Side-chain replacements in a nanobody against a TFIIS-type domain

The site on this target, a TFIIS-type domain-containing protein from a marine sediment metagenome, mixes polar amides with aromatic and aliphatic side chains across strands and loops. A binder has to cover nonpolar surface while offering hydrogen bonds to the polar groups it takes out of water. All structures and binding effects described here are predicted by computation, and none is measured.

Target sequence: MFEDLVKIKKQGKYIENANPNICPYCNSFSITQYAIRQLSPETYERIAKCGMCNKEWHIIYDRYMISATIVF

Starting nanobody sequence: QVQLQESGGGLVQAGGSLRLSCAASGSIFSSDKMGWYRQAPGKQRELVAVIREGRTKYADSVKGRFTISRDNAKNTVYLQMDSLRPEDTAVYYCNADRFLPDFQSYWGQGTQVTVSS

Modelled complex:
Amino acid sequence: MFEDLVKIKKQGKYIENANPNICPYCNSFSITQYAIRQLSPETYERIAKCGMCNKEWHIIYDRYMISATIVF
Amino acid sequence: QVQLQESGGGLVQAGGSLRLSCAASGSIFSSDKMGWYRQAPGKQRELVAVIREGRTKYADSVKGRFTISRDNAKNTVYLQMDSLRPEDTAVYYCNADRFLPDFQSYWGQGTQVTVSS
């Protein structure tokens, strides 16, 4: 079991089945993603930044990069 | 540089079908994720369907009615839309995401789909 992911979901705000290419704060499409790391055998994490409003958030992808969860 | 061009949108009656195409100019990798998103007036753009390396995912609202497919030889992704409803009315956008070596994301200009009752 990936305990850190369970803890993130318990602590707060997340959006499952997210569109990883749209800023969740301002709906801008000006998104960069970087800093990929593997959190578990089944998940990867990236940091995303909006070029319009400059806010940052995390994206949790499945291993195939098909499903995305935004974590605030 | 990759550019995406959608086509196949238009006006159709409820219960009808449309097939959207998205042609890429430039190099699209077989490992790139491609997909379709849509935006209705006053709503946020939402995922419709994605495909990567033969794996697909659909929004619940279109599952069983829409089919995404991809022809790597033609650098083209398709969205077959059957049993269309007025609620499917939106601008449909093509997207391609490349994850390696660096993240790159490409969007088309959109094509309008209007479903009349």

Numbering is sequential along each chain and follows no antibody scheme. The starting nanobody has no reliably modelled position on the target. It serves as the first incumbent, the best design so far, from which each variant is made and against which it is judged.

Variant 1 changes binder arginine 55 to threonine in CDR2 and aspartate 97 to tyrosine in CDR3, and predicted binding is weaker. Neither design docks with confidence, so contacts cannot explain the result.

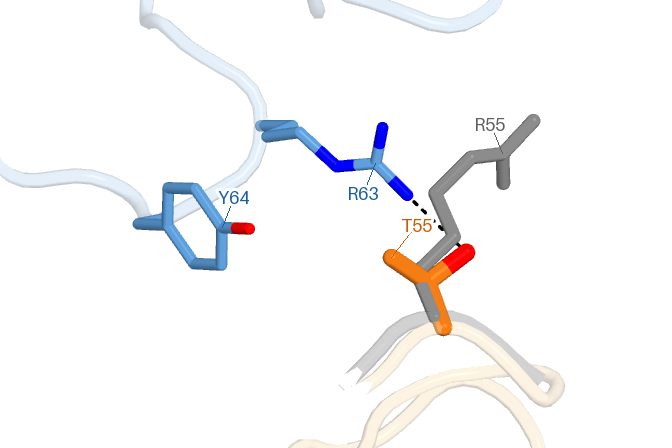
Arginine 55 to threonine near target Arg63 and Tyr64, with the old binder laid onto the new pose, the old side chain gray, the new one orange and target residues blue. Each close-up shows one of several predicted models, with close polar atoms joined by dashes; some don't hold up in repeat predictions, and the text doesn't count them.

Variant 2, binder phenylalanine 103 to threonine in CDR3, is inferior by the score. An aromatic ring gives way to a small polar group, and the binder's placement stays uncertain.

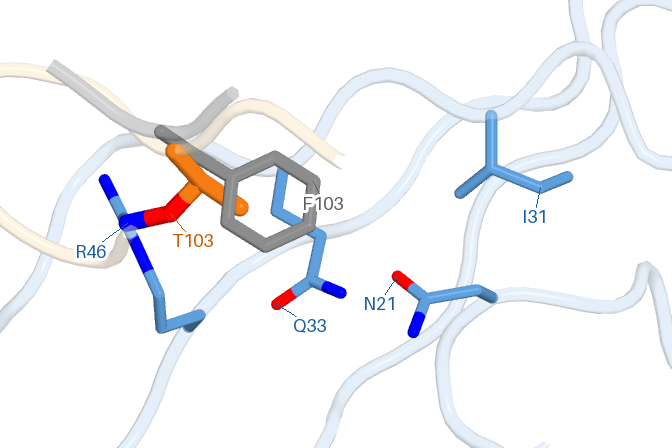
Phenylalanine 103 to threonine, with target Asn21, Ile31, Gln33 and Arg46.

In variant 3, binder asparagine 95 to proline is predicted to diminish binding. Proline removes a backbone hydrogen-bond donor and might distort the base of CDR3, though there is no dependable complex in which to check this.

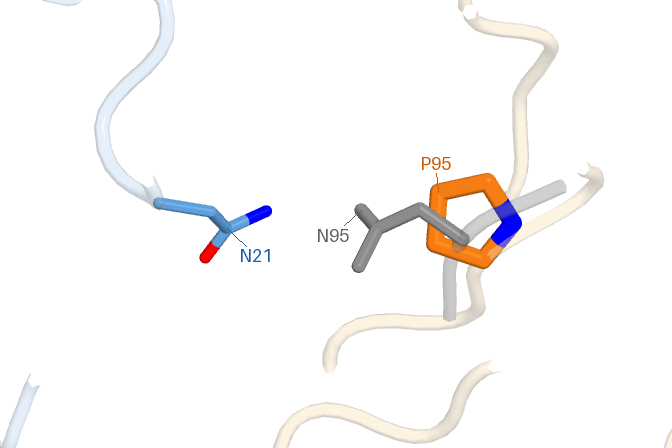
Asparagine 95 to proline, with target Asn21.

Variant 4 takes binder phenylalanine 103 to aspartate, which is computed to be unfavorable. A short, charged side chain replaces the ring without settling how the binder sits. The starting design remains the incumbent.

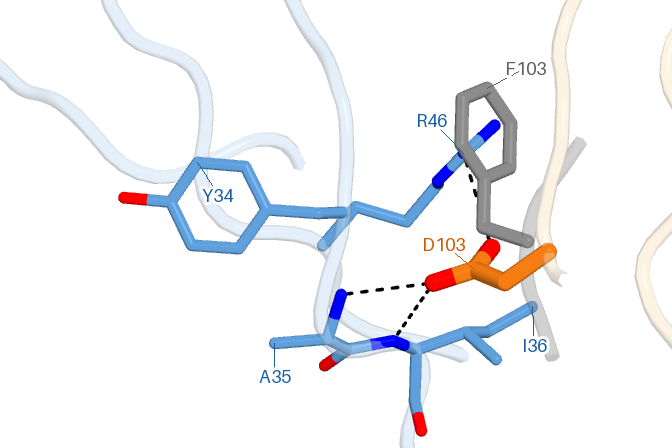
Phenylalanine 103 to aspartate near target Tyr34, Ala35, Ile36 and Arg46, with the old binder laid onto the new pose.

Variant 5 pairs binder arginine 55 to histidine with lysine 57 to asparagine, and predicted binding is stronger. A well-defined complex now emerges. In CDR2, His55 rests against target loop residues Tyr64 and Ile66. Binder Asn57 hydrogen-bonds to target Asn17 and to the backbone of Ile66, and also packs against that isoleucine. Shorter, largely neutral side chains may fit this uncharged patch better than two long cations, although the replacements cannot be credited separately. Both carry forward.

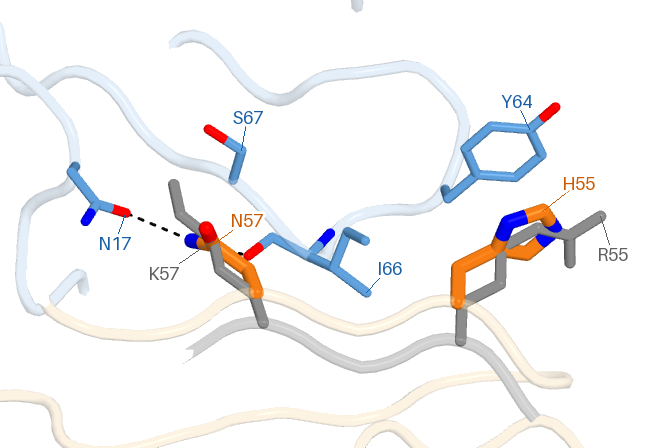
Arginine 55 to histidine and lysine 57 to asparagine, with target Asn17, Tyr64, Ile66 and Ser67.

Variant 6, binder serine 105 to tyrosine in CDR3, weakens predicted binding. The serine only grazes target Asn21, and with tyrosine the docking becomes uncertain. There may be too little room for a ring here.

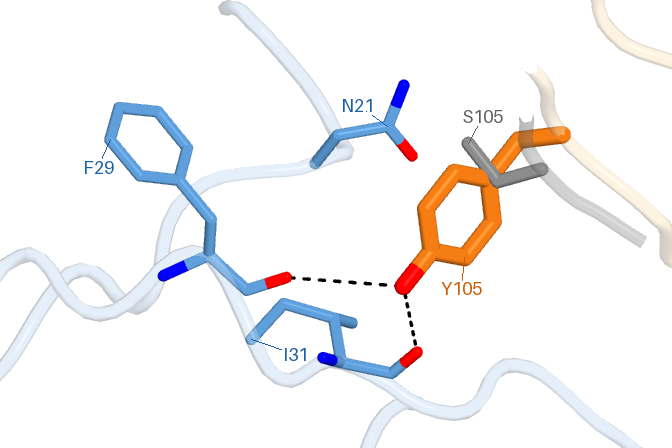
Serine 105 to tyrosine, with target Asn21, Phe29 and Ile31.

Variant 7 changes binder phenylalanine 103 to leucine and is inferior by the score. The incumbent's ring lies against Gln33 in a target strand, whereas the leucine variant cannot be placed reliably. Hydrophobicity alone seems insufficient, and a flat face may matter.

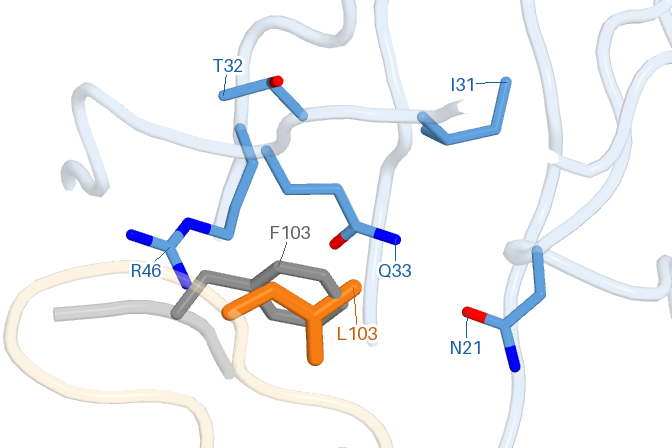
Phenylalanine 103 to leucine, with target Asn21, Ile31, Thr32, Gln33 and Arg46.

In variant 8, binder aspartate 97 to serine and phenylalanine 103 to tyrosine are together computed to be unfavorable. In the incumbent, Asp97 hydrogen-bonds to target Asn21 and Phe103 meets target Gln33. The variant has no trustworthy arrangement, and either the shorter serine or tyrosine's added hydroxyl could be responsible.

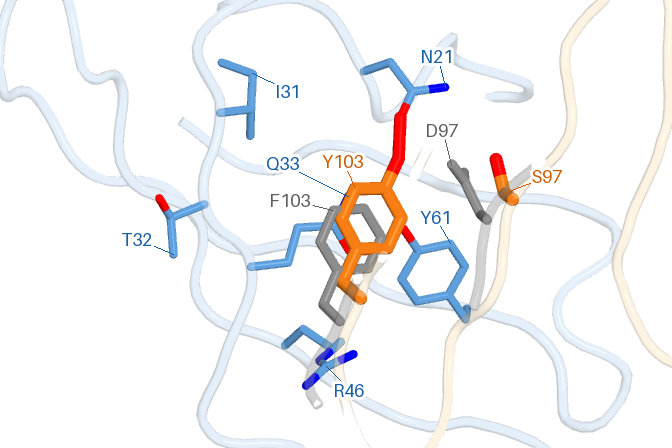
Aspartate 97 to serine and phenylalanine 103 to tyrosine, with target Asn21, Ile31, Gln33, Arg46 and Tyr61.

Variant 9 combines binder tyrosine 58 to phenylalanine with phenylalanine 103 to valine, and predicted binding is weaker. The docking again loses definition. Tyr58 in CDR2 bonds to target Asn17 through its backbone, which phenylalanine could also do. Suspicion therefore falls on removing the ring beside target Gln33, though the pair does not isolate it.

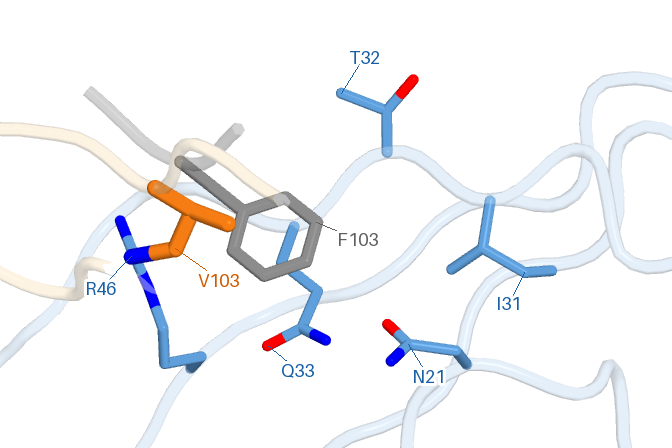
Phenylalanine 103 to valine, with target Asn21, Ile31, Thr32, Gln33 and Arg46.

Variant 10, binder lysine 33 to alanine with histidine 55 to tyrosine, is predicted to diminish binding greatly. In the incumbent, Lys33 of CDR1 hydrogen-bonds to the backbone of target Met65, while His55 touches target Tyr64 and Ile66. Alanine cannot make that side-chain bond, and tyrosine may crowd the same loop. No convincing complex remains.

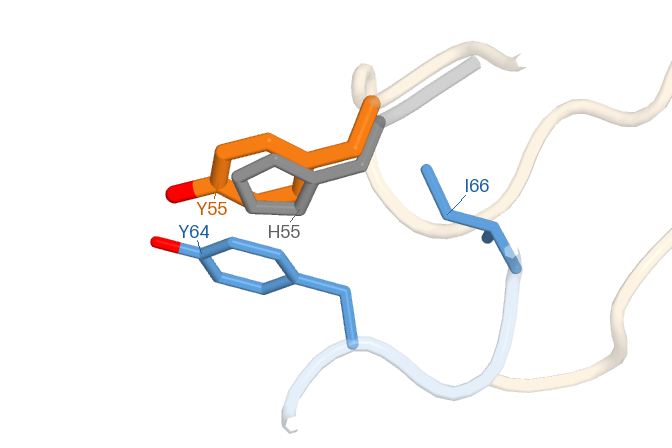
Histidine 55 to tyrosine, with target Tyr64 and Ile66.

Variant 11 takes binder phenylalanine 103 to tryptophan and is predicted to boost binding. Where phenylalanine packs only against target Gln33, the indole spans Ile31, Thr32 and Gln33 and adds a hydrogen bond to Gln33. Given the losses with threonine, aspartate and leucine, this strand appears to favor a broad aromatic surface. Trp103 joins the incumbent.

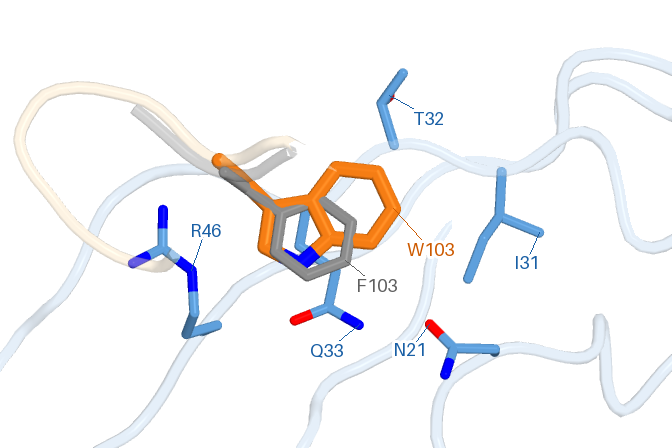
Phenylalanine 103 to tryptophan, with target Asn21, Ile31, Thr32, Gln33 and Arg46.

Variant 12, binder threonine 56 to phenylalanine in CDR2, is inferior by the score. Either side chain merely brushes target Ile66, and neighboring binder His55 loses its packing on that residue. The added bulk seems to disturb a contact without supplying a new one.

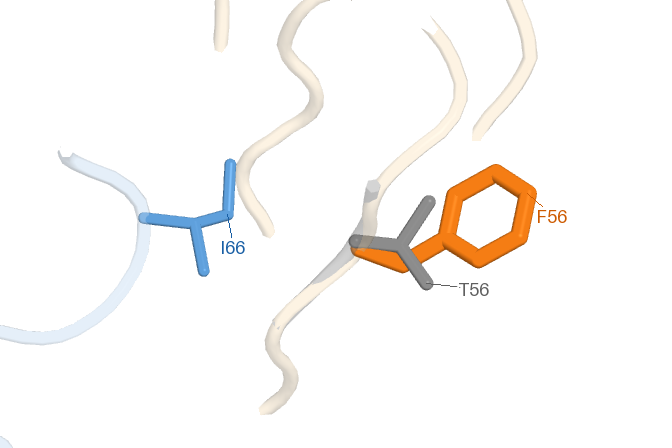
Threonine 56 to phenylalanine, with target Ile66.

Variant 13 changes binder arginine 52 to lysine and aspartate 97 to glycine, and predicted binding is far weaker. The incumbent's Arg52, in CDR2, hydrogen-bonds to the backbone of target Tyr64, and its Asp97 to target Asn21. The variant cannot be docked with any certainty. Lysine keeps the charge but lacks arginine's reach and geometry, and glycine has no side chain, so both anchors may be compromised.

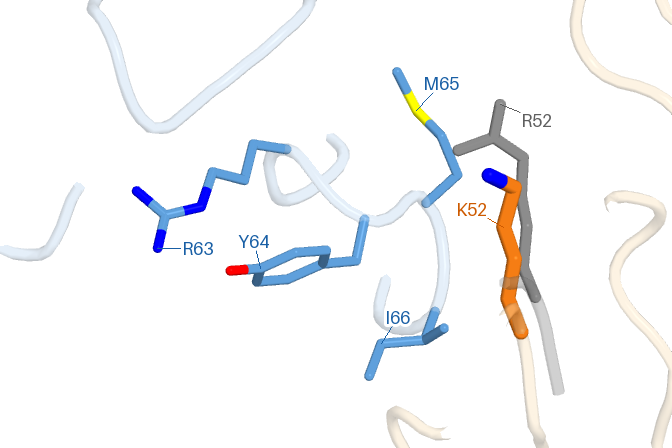
Arginine 52 to lysine, with target Arg63, Tyr64, Met65 and Ile66.

In variant 14, binder leucine 100 to proline is computed to be strongly unfavorable. Leucine has no consistent target contact, so lost contacts do not explain why the complex becomes ill-defined. Proline may force CDR3 into an unsuitable shape.

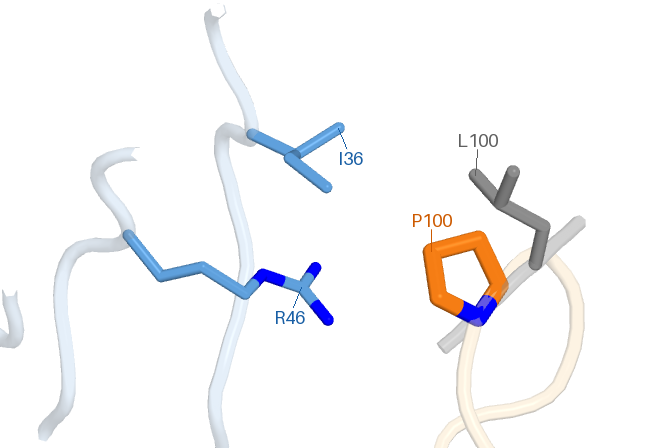
Leucine 100 to proline, with target Ile36 and Arg46.

Variant 15 pairs binder isoleucine 28 to threonine with phenylalanine 99 to methionine and is superior by the score. Position 28 in CDR1 makes no lasting contact in either form. In CDR3, Met99 keeps phenylalanine's packing against target Tyr61 and Met65, and its backbone still bonds to target Arg46. Elsewhere, binder Leu100 gains packing on target Met65 and binder Ser105 gains a hydrogen bond to target Asn21. Meanwhile, binder His55 leaves target Ile66 and binder Trp103 loses its hydrogen bond to target Gln33. Flexible methionine may let CDR3 resettle, but its effect is not separated from that of Thr28. Both replacements are kept.

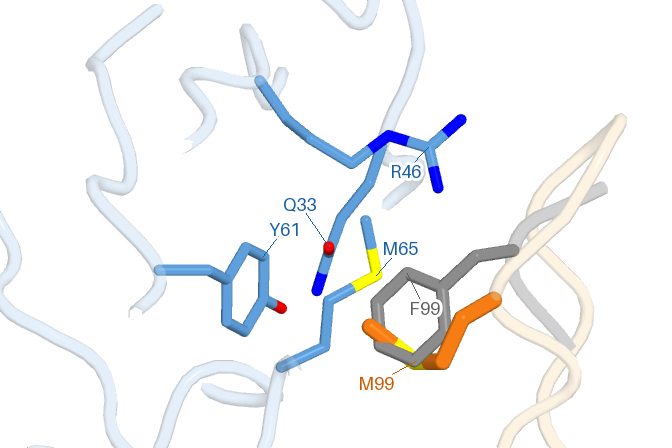
Phenylalanine 99 to methionine, with target Gln33, Arg46, Tyr61 and Met65.

Variant 16, binder lysine 33 to isoleucine, makes predicted binding much weaker. Lysine bonds to the backbone of target Met65 and lies along Ile66. Isoleucine only packs against Met65, and binder Leu100 loses its own contact there. This loop apparently needs a long hydrogen-bond donor, consistent with the loss in the pair containing Ala33.

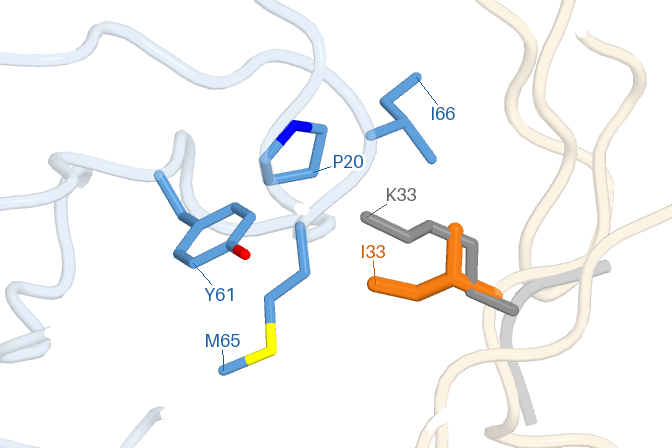
Lysine 33 to isoleucine, with target Pro20, Tyr61, Met65 and Ile66.

Variant 17 changes binder aspartate 97 to asparagine, which is computed to be favorable. The hydrogen bond to target Asn21 persists without the negative charge. The backbone of binder Pro101 now bonds to target Arg46, binder Trp103 packs against target Asn21, and binder Trp107 reaches target Phe29. A neutral amide is plausibly easier to bury than a carboxylate, letting CDR3 sit closer. Asn97 is kept.

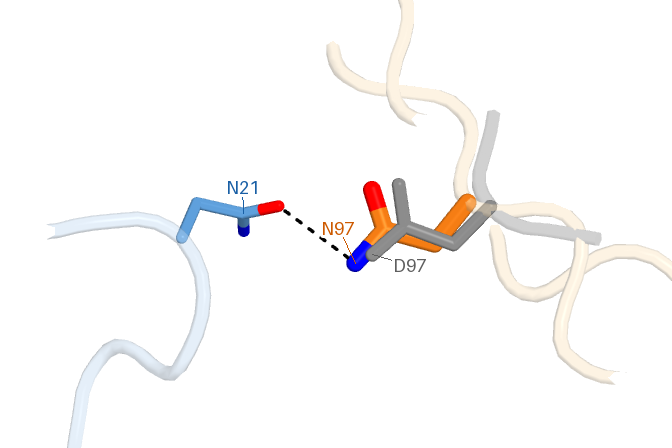
Aspartate 97 to asparagine, with target Asn21.

Variant 17 is the best design overall, carrying Thr28, His55, Asn57, Asn97, Met99 and Trp103. Its predicted binding is far stronger than that of the start, and its interface is modelled with confidence.

Final sequence: QVQLQESGGGLVQAGGSLRLSCAASGSTFSSDKMGWYRQAPGKQRELVAVIREGHTNYADSVKGRFTISRDNAKNTVYLQMDSLRPEDTAVYYCNANRMLPDWQSYWGQGTQVTVSS

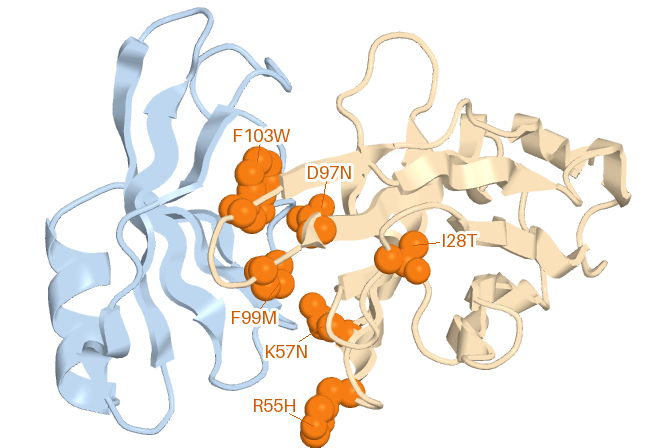
The whole final complex, with the target pale blue, the binder pale orange and side chains that differ from the start as orange spheres.

The predictions favor a binder that holds the target loop from Tyr64 to Ile66 by its backbone. Binder Lys33 and Arg52 supply long hydrogen-bond donors and Asn57 a compact amide, while His55 and Val50 pack against the loop. Binder Asn57 and the Tyr58 backbone also engage target Asn17. The unchanged framework extends the interface, with Tyr37, Gln44, Arg45, Leu47 and Trp107 meeting the target's asparagine-rich loop surface and Phe29.

In CDR3, the predictions favor a neutral amide at 97 for target Asn21, a small hydroxyl side chain at 105 for the same residue, and a large aromatic ring at 103 across target Ile31 to Gln33. A nonpolar side chain at binder 99 covers target Tyr61 and Met65, though methionine's advantage is seen only alongside Thr28. They disfavor proline at binder 95 or 100, bulky rings at 56 or 105, smaller or nonaromatic side chains at 103, and giving up the hydrogen bond of Lys33 for nonpolar packing.